Client: My target is thioredoxin from Micromonosporaceae: MDRSGAGTSALPSDDRPATLAADDAHPAADQILLDLGVDPATPVTLLQFSSAFCAPCRATRRVLADVATMVDGVTHLEVDAESHLDAVRALDIWRTPTTLIVSGGRVVQRASGVPGKAQVVAAVAPMIGSVA

My starting antibody Fv, numbered sequentially along each chain, is: VH: QVQLVQSGAEMKKPGSSVKVSCKASGGIYSLLIIDWVRQAPGQGLEWMGGILILVDTAKYAEKFQGRLTITADRATNTAYMELSSLRFEDTAIYYCARFPQGDAGDYVFDYWGQGTLVTVSS VL: DIVMTQSPLSLPVTPGEPASISCRSNQSLNGMNLGAFLNWYLQRPGQSPQVLIYFASLRAPGVPDRFSGSGSGTDFTLKISRVEAEDVGVYYCMQDRLVPFTFGPGTKVDIK

Predicted structure:
């Protein structure tokens, strides 16, 4: 669906594809997020899928770690895609790096490739405000 | 260096099926995606579908849903496409390809297979 | 589906002169990434396509620096600073942001 990193612009917002179910449709996906170590008490998790031999994965790690440091309530979690093939399939991960923005136990946005720091901050800011 | 090598040309009759293979060799295979593109005589390029080999998950252009099947054999890094219910307008060169990813890393970005001519005639 | 158009569809060129090809999409090709999901390919006569530019502006390995890409959103341009005889062929833009991935109709570049 979304070779642009499955994190293509949301459909009504600018980055959403049509293939993945709405946030409320996948109980198995909710369990997958828990199994990967997403903490439901954390307001926003930047869930990064990475692989071996991936320079852009290292760049993404730096960007997301910086955002997690800058913004209270944001955590960065990095997952090796090759070690979690069930998650890769369930979450429709087509390339690495892929960043999933997880809030309220759901994937609310995604991006493929190396995201811009300012763009990640802009994406997470409303989610922190809504949790307040 | 990654190479994509395809199976040979096929002569087919309308209503039959064709299966084309695409073997990837010499490369790094994290989340390897192989896409299929065809080109009818005198026409442009048309994406048909692609497969993520690691998890054998394929996606298709809607036009080909129902008669195109893309599969993979991870052990041999080989992708296959099978197109059924062939018509005269399916006469084309069929390419497998690996499209560029955003960072060069240690991938080779410009590799297309050599193409497989499929001719559909009675 | 994202519809891709190209202009011109035919481009006669004189070796040594610049050339420019336009590509337009009916939806933004930007994402959260800093670039755009727009690639440029050259298909020389009798050959498979080869990538020249990816992510709108990055030259693929081995591609001469006379080729450059620019643009964002819905408007993109491929430029050849000085055309050479080996540059003859059909140039396609292609979006890989959303499935189905789609190609422009092609721009045939020929020597005058």
């Amino acid at each position: 669906m979304d070779r642009s990193g499955a994190g293509t612009s949301a459909l009504p917002s600018d980055d959403r594809p049509a293939t993945l179910a709405a946030d409320d449709a996948h109980p198995a996906a909710d369990q997958i997020l828990l199994d990967l170590g997403v903490d439901p008490a954390t307001p926003v998790t930047l869930l990064q899928f990475s692989s071996a031999f991936c320079a852009p994965c290292r760049a993404t790690r730096r960007v997301l770690a910086d955002v997690a440091t800058m913004v209270d309530g944001v955590t960065h979690l990095e997952v090796d895609a090759e070690s979690h093939l069930d998650a890769v399939r369930a979450l429709d991960i087509w390339r690495t790096p892929t960043t999933l923005i997880v809030s309220g136990g759901r994937v609310v946005q995604r991006a493929s490739g190396v995201p811009g720091k300012a763009q990640v901050v802009a994406a997470v800011a409303p989610m922190i405000g809504s949790v307040a | 260096q990654v190479q994509l090598v395809q199976s040979g040309a096929e002569m087919k009759k309308p209503g039959s099926s064709v299966k084309v293979s695409c073997k990837a060799s010499g490369g790094i295979y994290s989340l390897l995606i192989i896409d299929w593109v065809r080109q009818a005589p005198g026409q442009g390029l048309e994406w048909m579908g692609g497969i993520l080999i690691l998890v054998d998950t394929a996606k298709y252009a809607e036009k080909f849903q129902g008669r195109l099947t893309i599969t993979a054999d991870r052990a041999t890094n080989t992708a296959y496409m099978e197109l059924s219910s062939l018509r005269f307008e399916d006469t084309a060169i069929y390419y497998c390809a690996r499209f560029p990813q955003g960072d060069a890393g240690d991938y080779v970005f410009d590799y297309w297979g050599q193409g497989t001519l499929v001719t559909v005639s009675s | 589906d994202i519809v891709m158009t190209q202009s011109p569809l035919s481009l006669p060129v004189t070796p040594g002169e610049p050339a420019s090809i336009s590509c337009r999409s009916n939806q933004s090709l930007n994402g959260m990434n800093l670039g755009a999901f727009l690639n440029w390919y050259l298909q020389r006569p009798g050959q498979s396509p080869q990538v020249l530019i990816y992510f709108a502006s990055l030259r693929a390995p081995g591609v001469p620096d006379r080729f450059s890409g620019s643009g964002s959103g819905t408007d993109f341009t491929l430029k050849i600073s000085r055309v050479e005889a080996e540059d003859v062929g059909v140039y396609y833009c292609m979006q890989d942001r959303l499935v189905p991935f789609t190609f422009g109709p092609g721009t045939k570049v020929d020597i005058k």

Consultant: Every structure and binding outcome here is computed, and none is measured.

Client: The first design puts leucine in place of L:Arg97, which forms a salt bridge from CDR-L3 to the target's Asp15. Is it a stronger binder?

Consultant: Yes, it is predicted to be stronger, and it becomes the parent sequence. The leucine makes no steady contact, and H:Ile28 leaves the target's Phe53. The contacts don't explain the gain, but the salt bridge seems dispensable.

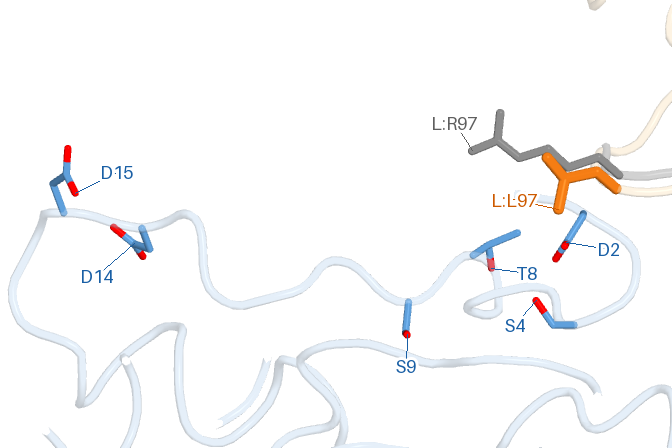
Leucine in place of L:Arg97 near the target's Asp14 and Asp15, with the old side chain gray, the new one orange and target residues blue. Throughout, dashed lines are the polar contacts of just the one model drawn; the description keeps to bonds found in a majority of the models.

Client: Next come asparagines in place of H:Asp106, which grazes the target's Phe53, and L:Asp96, which forms a salt bridge with its Arg95. Is that enhancing, neutral or detrimental?

Consultant: Enhancing, in the prediction, so both join the parent sequence. H:Asn106 has no stable contact and L:Asn96 only brushes Arg95. Shedding negative charge may make the loops cheaper to bury, but I can't credit either change alone.

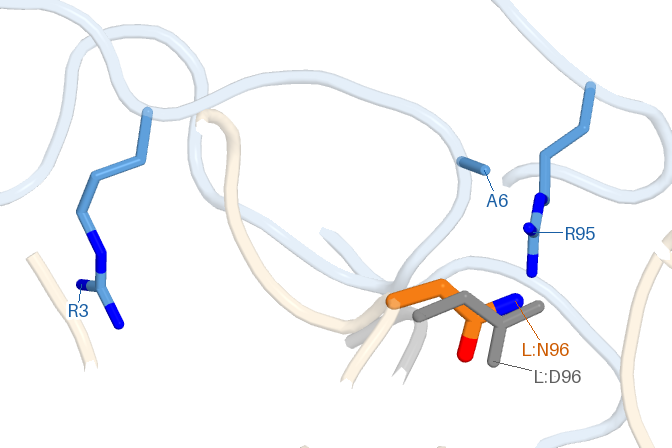
Asparagine in place of L:Asp96, with the target's Arg3, Ala6 and Arg95.

Client: H:Leu52 in CDR-H2 packs against the target's Trp94. Should I expect glycine there to boost binding?

Consultant: No, expect a steep decline. The model finds no reliable way to dock it. Glycine has no side chain, so it probably leaves the indole ring without a hydrophobic partner.

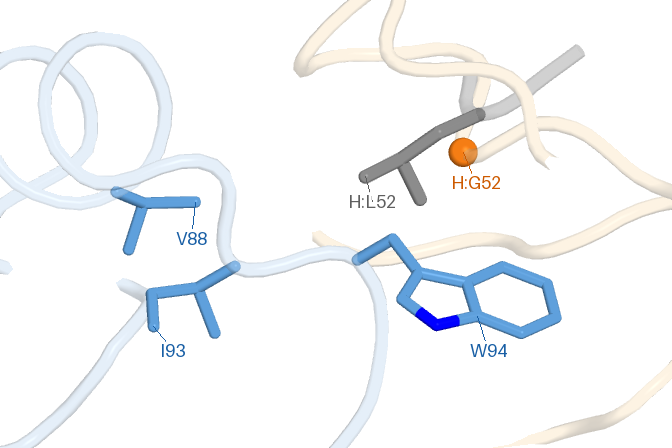
Glycine in place of H:Leu52, with the target's Val88, Ile93 and Trp94.

Client: Take tyrosine in place of H:Asn106, which lacks a steady contact, and phenylalanine in place of L:Leu34, which skims the target's Gln119. Does the binder attach better?

Consultant: No, it is predicted to attach less well. H:Tyr106 packs against the target's Pro56, while L:Phe34 finds no lasting partner. The binder shifts: H:Gln101 gains a hydrogen bond to the target's Arg95, but H:Asp103 leaves its Val114 and L:Met32 its Gln109. One or both rings may cost more packing than they add.

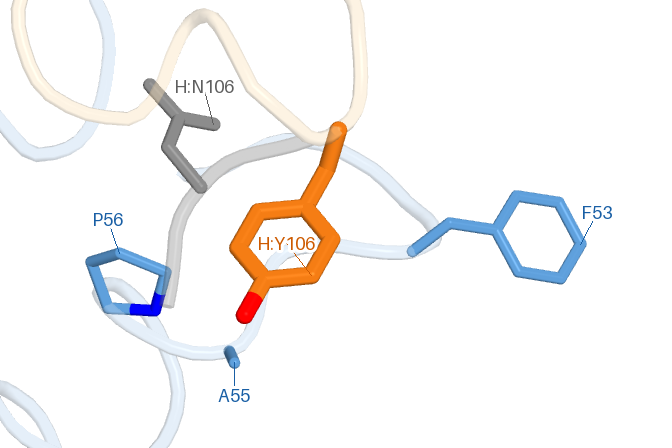
Tyrosine in place of H:Asn106 near the target's Phe53 and Pro56, with the old binder laid onto the new pose.

Client: H:Gly50 and H:Ile51 both lie in light contact with the target's Trp94. Does tyrosine in place of the first, with tryptophan in place of the second, weaken the interaction?

Consultant: Yes, the modelled interaction weakens greatly, and no credible complex emerges. Two large rings may crowd Trp94 or distort CDR-H2, though either could be responsible.

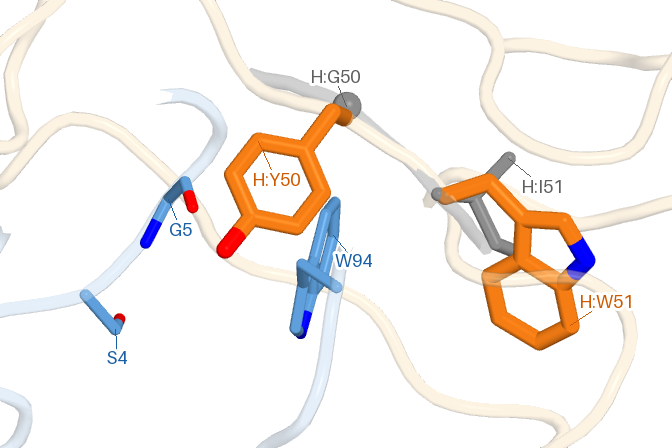
Tyrosine and tryptophan in place of H:Gly50 and H:Ile51 near the target's Trp94, laid onto the earlier design's pose.

Client: H:Ile28 in CDR-H1 now has no steady contact. How would you describe the impact of proline there?

Consultant: Negligible, going by the prediction, so the parent sequence stays. Proline doesn't engage the target either, although the pose moves and H:Asp103 settles against the target's Pro56. This position seems to contribute little.

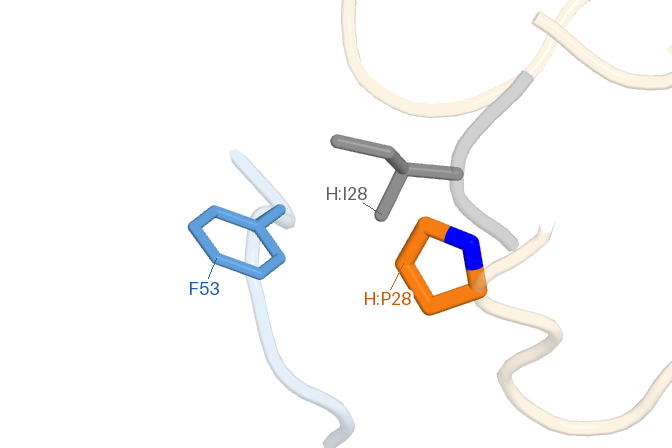
Proline in place of H:Ile28, with the target's Phe53.

Client: Back to H:Leu52, against the target's Trp94. Is a design with valine there stronger than the parent sequence?

Consultant: No, it is predicted to be weaker. Valine still packs against Trp94, but the binder repositions. Being hydrophobic is apparently not enough, and the shorter side chain may lack leucine's reach.

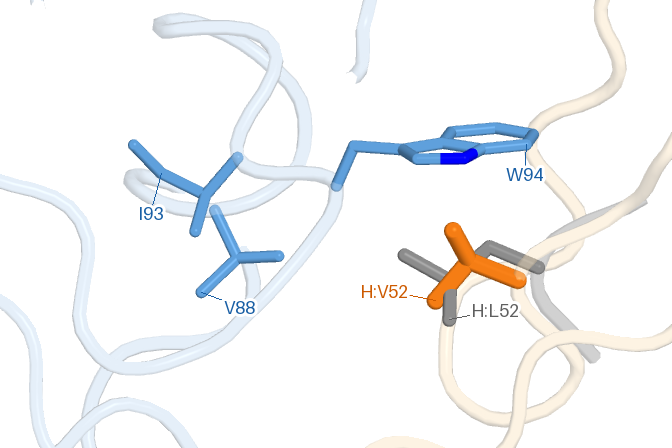
Valine in place of H:Leu52, with the target's Val88, Ile93 and Trp94.

Client: How do you classify arginine in place of H:Ile51, at the fringe of the target's Trp94?

Consultant: Strongly detrimental, as computed, with no trustworthy pose. Since the isoleucine hardly meets the target, it may mainly support CDR-H2 from within, a job that would suit neither charged arginine nor bulky tryptophan.

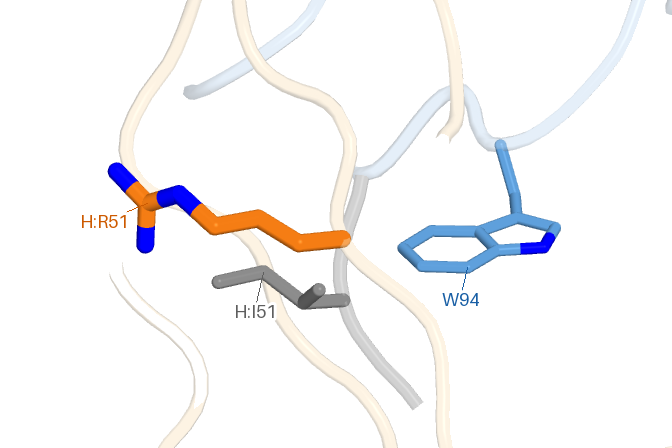
Arginine in place of H:Ile51, with the target's Trp94.

Client: H:Lys59 forms a salt bridge with the target's Asp92 and lies against its Trp94. Should I expect a boost from leucine in its place?

Consultant: No, expect a large drop, with the binder's placement left uncertain. Lysine offers a hydrocarbon stem to the ring and a positive tip to the aspartate. Leucine is shorter and uncharged, so it probably cannot do both jobs.

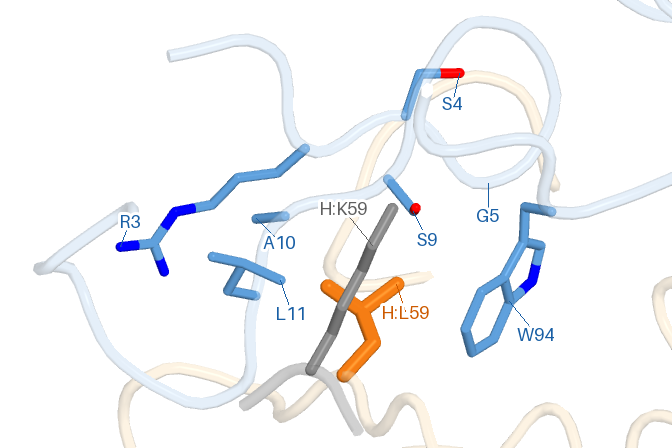
Leucine in place of H:Lys59, with the target's Trp94 and N-terminal residues including Arg3 and Leu11.

Client: With phenylalanine in place of H:Leu52, that neighbor of the target's Trp94, does the binder attach better?

Consultant: No, it is expected to attach far less well, and no convincing pose appears. Alongside glycine and valine, this suggests a snug space that leucine fills and a rigid ring overfills.

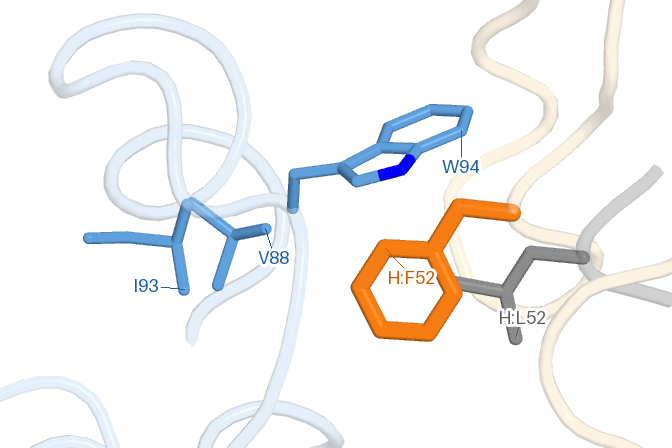
Phenylalanine in place of H:Leu52, with the target's Val88, Ile93 and Trp94.

Client: Consider phenylalanine in place of H:Gly105, which grazes the target's Pro56, and serine in place of L:Phe37, which grazes its Arg95 and Ser112. Does that weaken the interaction?

Consultant: Yes, sharply, in the model. H:Phe105 still only brushes Pro56, and L:Ser37 holds no contact. As the binder shifts, H:Asp103 trades the target's Val114 for Pro56, and L:Met32 loses its packing against the target's Gln109. Losing either the glycine's flexibility or the light-chain ring's support could reshape the loops.

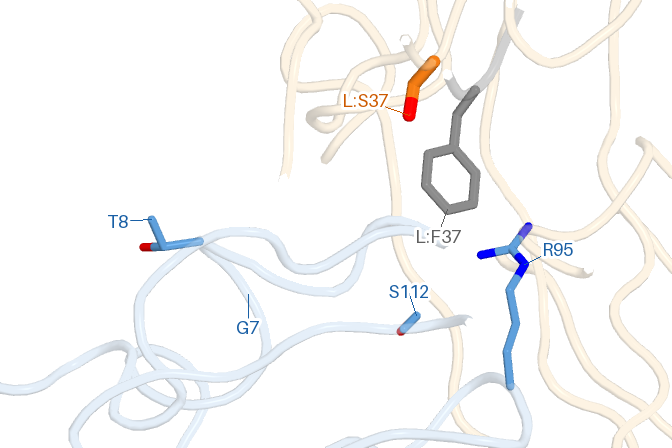
Serine in place of L:Phe37, with the target's Arg95 and Ser112.

Client: L:Asn96 just reaches the target's Arg95, and L:Leu97 has no steady partner. What is the impact of restoring aspartate and arginine, respectively?

Consultant: Negative, by the prediction. L:Asp96 regains its salt bridge to Arg95, but L:Arg97 merely skims the target's Arg3, Ala6 and Thr8, and H:Asp103 comes off its Val114. As the earlier designs suggest, the uncharged pair seems to suit CDR-L3 better, even at the price of a salt bridge.

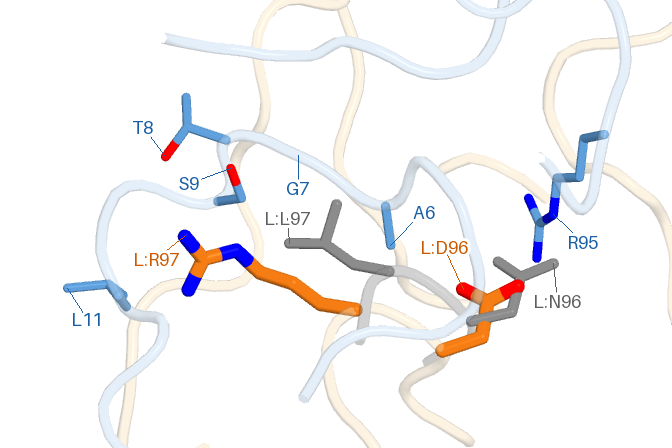
Aspartate and arginine in place of L:Asn96 and L:Leu97, with the target's Ala6, Thr8 and Arg95.

Client: Neither H:Pro100 nor L:Val99 touches the target steadily. Is the binder stronger with alanine in place of the proline and isoleucine in place of the valine?

Consultant: Yes, it is predicted to be stronger, and this becomes the parent sequence. H:Ala100 makes no steady contact, and L:Ile99 only grazes the target's Arg16 and Pro17. But the pose shifts: H:Phe99 and H:Tyr107 pack against the target's Arg95, and H:Gln101 hydrogen-bonds to the backbone of its Thr96, while H:Asp103 leaves its Val114. Removing proline may let CDR-H3 settle more closely, although the isoleucine could also contribute.

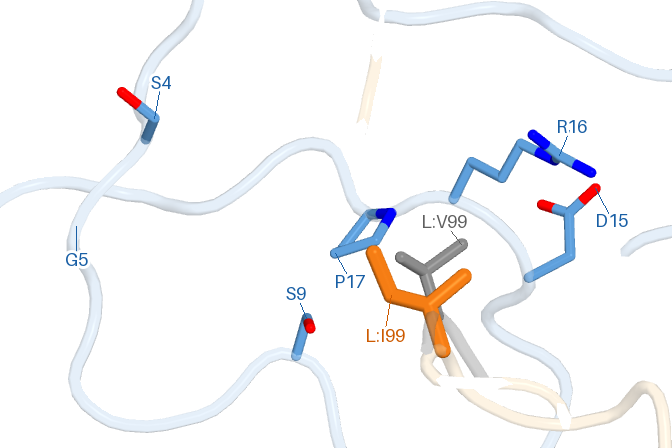
Isoleucine in place of L:Val99, with the target's Asp15, Arg16 and Pro17.

Client: H:Ile33 packs against the target's Trp94, while H:Gln101 rests on its Pro56 and bonds to its Thr96 backbone. How do you classify threonine in place of the former with methionine in place of the latter?

Consultant: Detrimental, as modelled. H:Thr33 still meets Trp94, but H:Met101 only brushes the target's Phe53. The binder moves, and H:Leu31 packs against Thr96 while H:Tyr107 loses its hydrogen bond there. Methionine lacks glutamine's amide and threonine is less hydrophobic than isoleucine, so either could be the cause.

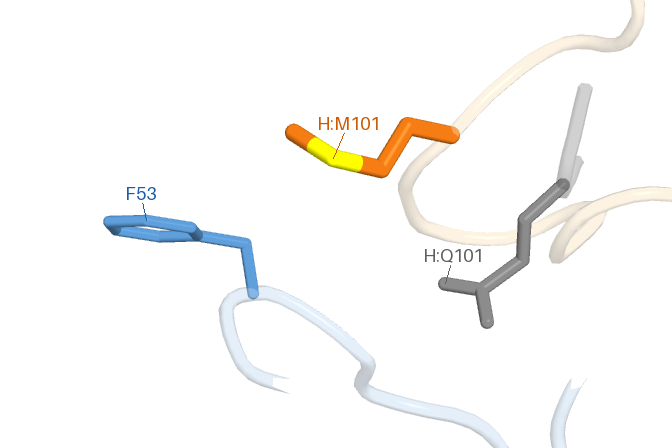
Methionine in place of H:Gln101 near the target's Phe53, with the old binder laid onto the new pose.

Client: H:Tyr107 lies against the target's Arg95 and hydrogen-bonds to the backbone of its Thr96. Should I expect asparagine there to boost binding?

Consultant: No, expect a severe decline. Asparagine still packs against Arg95, but the hydrogen bond is gone. It probably lacks both the reach and the broad aromatic face that suits an arginine.

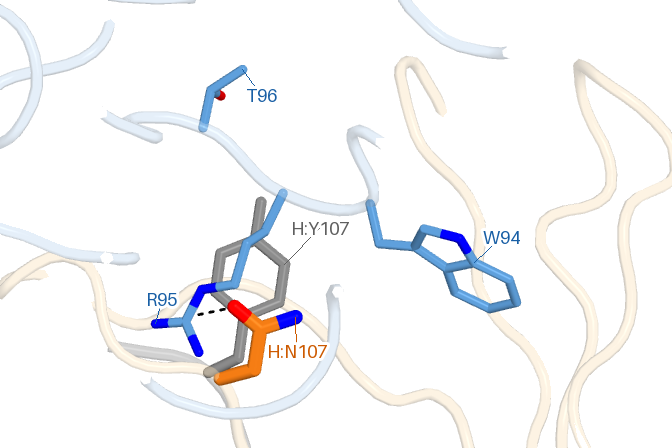
Asparagine in place of H:Tyr107, with the target's Trp94, Arg95 and Thr96.

Client: And with lysine in place of H:Tyr107, against those same residues, does it attach better?

Consultant: No, it is predicted to attach much less well, with no dependable docking. Lysine has length but no ring, and its positive charge would sit beside the target's Arg95. Both replacements suggest that tyrosine's ring and hydroxyl suit this spot.

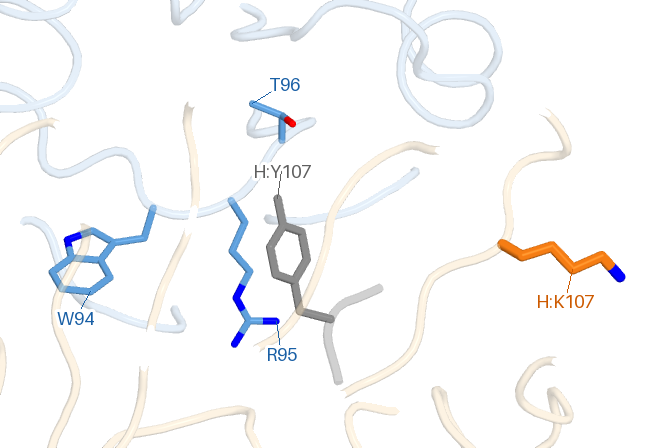
Lysine in place of H:Tyr107 near the target's Arg95 and Thr96, laid onto the earlier design's pose.

Client: L:Asn33 in CDR-L1 hydrogen-bonds to the backbone of the target's Ser112 and Val114. Does valine in its place weaken the interaction?

Consultant: Yes, the computed interaction weakens. Valine cannot make those bonds and only skims the target's Val114, Pro115 and Gly116. In the shifted pose, H:Tyr29 meets the target's Phe53, and H:Asn106 engages its Arg95 and Thr96. However, H:Phe99 leaves Arg95, and H:Gln101 and H:Tyr107 lose their bonds to Thr96. The asparagine probably helps position the whole binder.

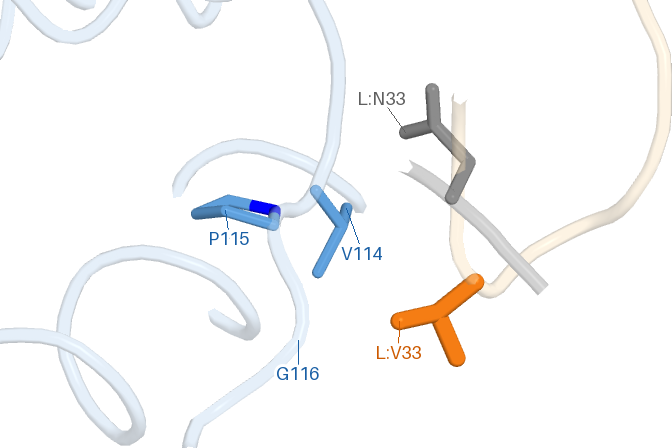
Valine in place of L:Asn33 near the target's Val114, Pro115 and Gly116, with the old binder laid onto the new pose.

Client: Which design is best overall?

Consultant: The one carrying H:Ala100, H:Asn106, L:Asn96, L:Leu97 and L:Ile99. It is predicted to bind far better than the start, with moderate confidence in its interface. Its sequence is: VH: QVQLVQSGAEMKKPGSSVKVSCKASGGIYSLLIIDWVRQAPGQGLEWMGGILILVDTAKYAEKFQGRLTITADRATNTAYMELSSLRFEDTAIYYCARFAQGDAGNYVFDYWGQGTLVTVSS VL: DIVMTQSPLSLPVTPGEPASISCRSNQSLNGMNLGAFLNWYLQRPGQSPQVLIYFASLRAPGVPDRFSGSGSGTDFTLKISRVEAEDVGVYYCMQNLLIPFTFGPGTKVDIK

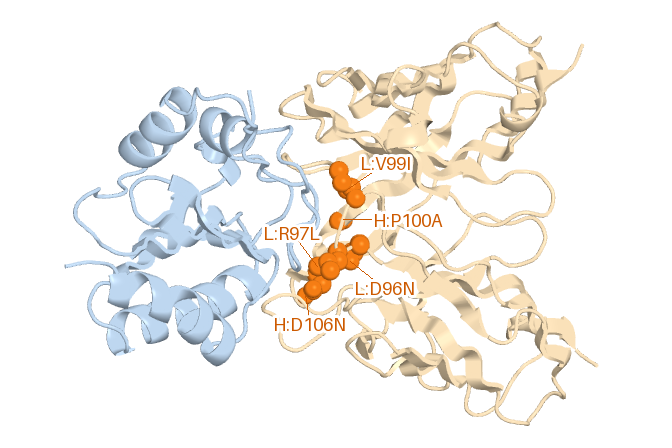
The whole final complex, with the target pale blue, the binder pale orange and side chains that differ from the start as orange spheres.

Client: What does this target want from a binder?

Consultant: The predictions favor a close fit around the target's loop from Asp92 to Thr96. Its Trp94 takes aliphatic packing from H:Ile33 and especially H:Leu52, while H:Lys59 supplies a long, positive side chain that also reaches Asp92. The target's Arg95 suits the aromatic rings of H:Phe99 and H:Tyr107, and its Thr96 backbone takes hydrogen bonds from that tyrosine and H:Gln101.

On one flank, L:Asn33 offers an amide to the backbone of the target's Ser112 and Val114. Untested contacts add hydrophobic packing, with L:Met32 against the target's Ala111 and Val120, and H:Leu54 and H:Val55 against its helical Leu85.

The predictions also favor uncharged residues at L:96 and L:97, and the pairing of H:Ala100 with L:Ile99. They argue against resizing H:Leu52, putting bulk or charge at H:50 and H:51, or replacing H:Lys59, H:Tyr107 or L:Asn33 with side chains that cannot keep their polar bonds.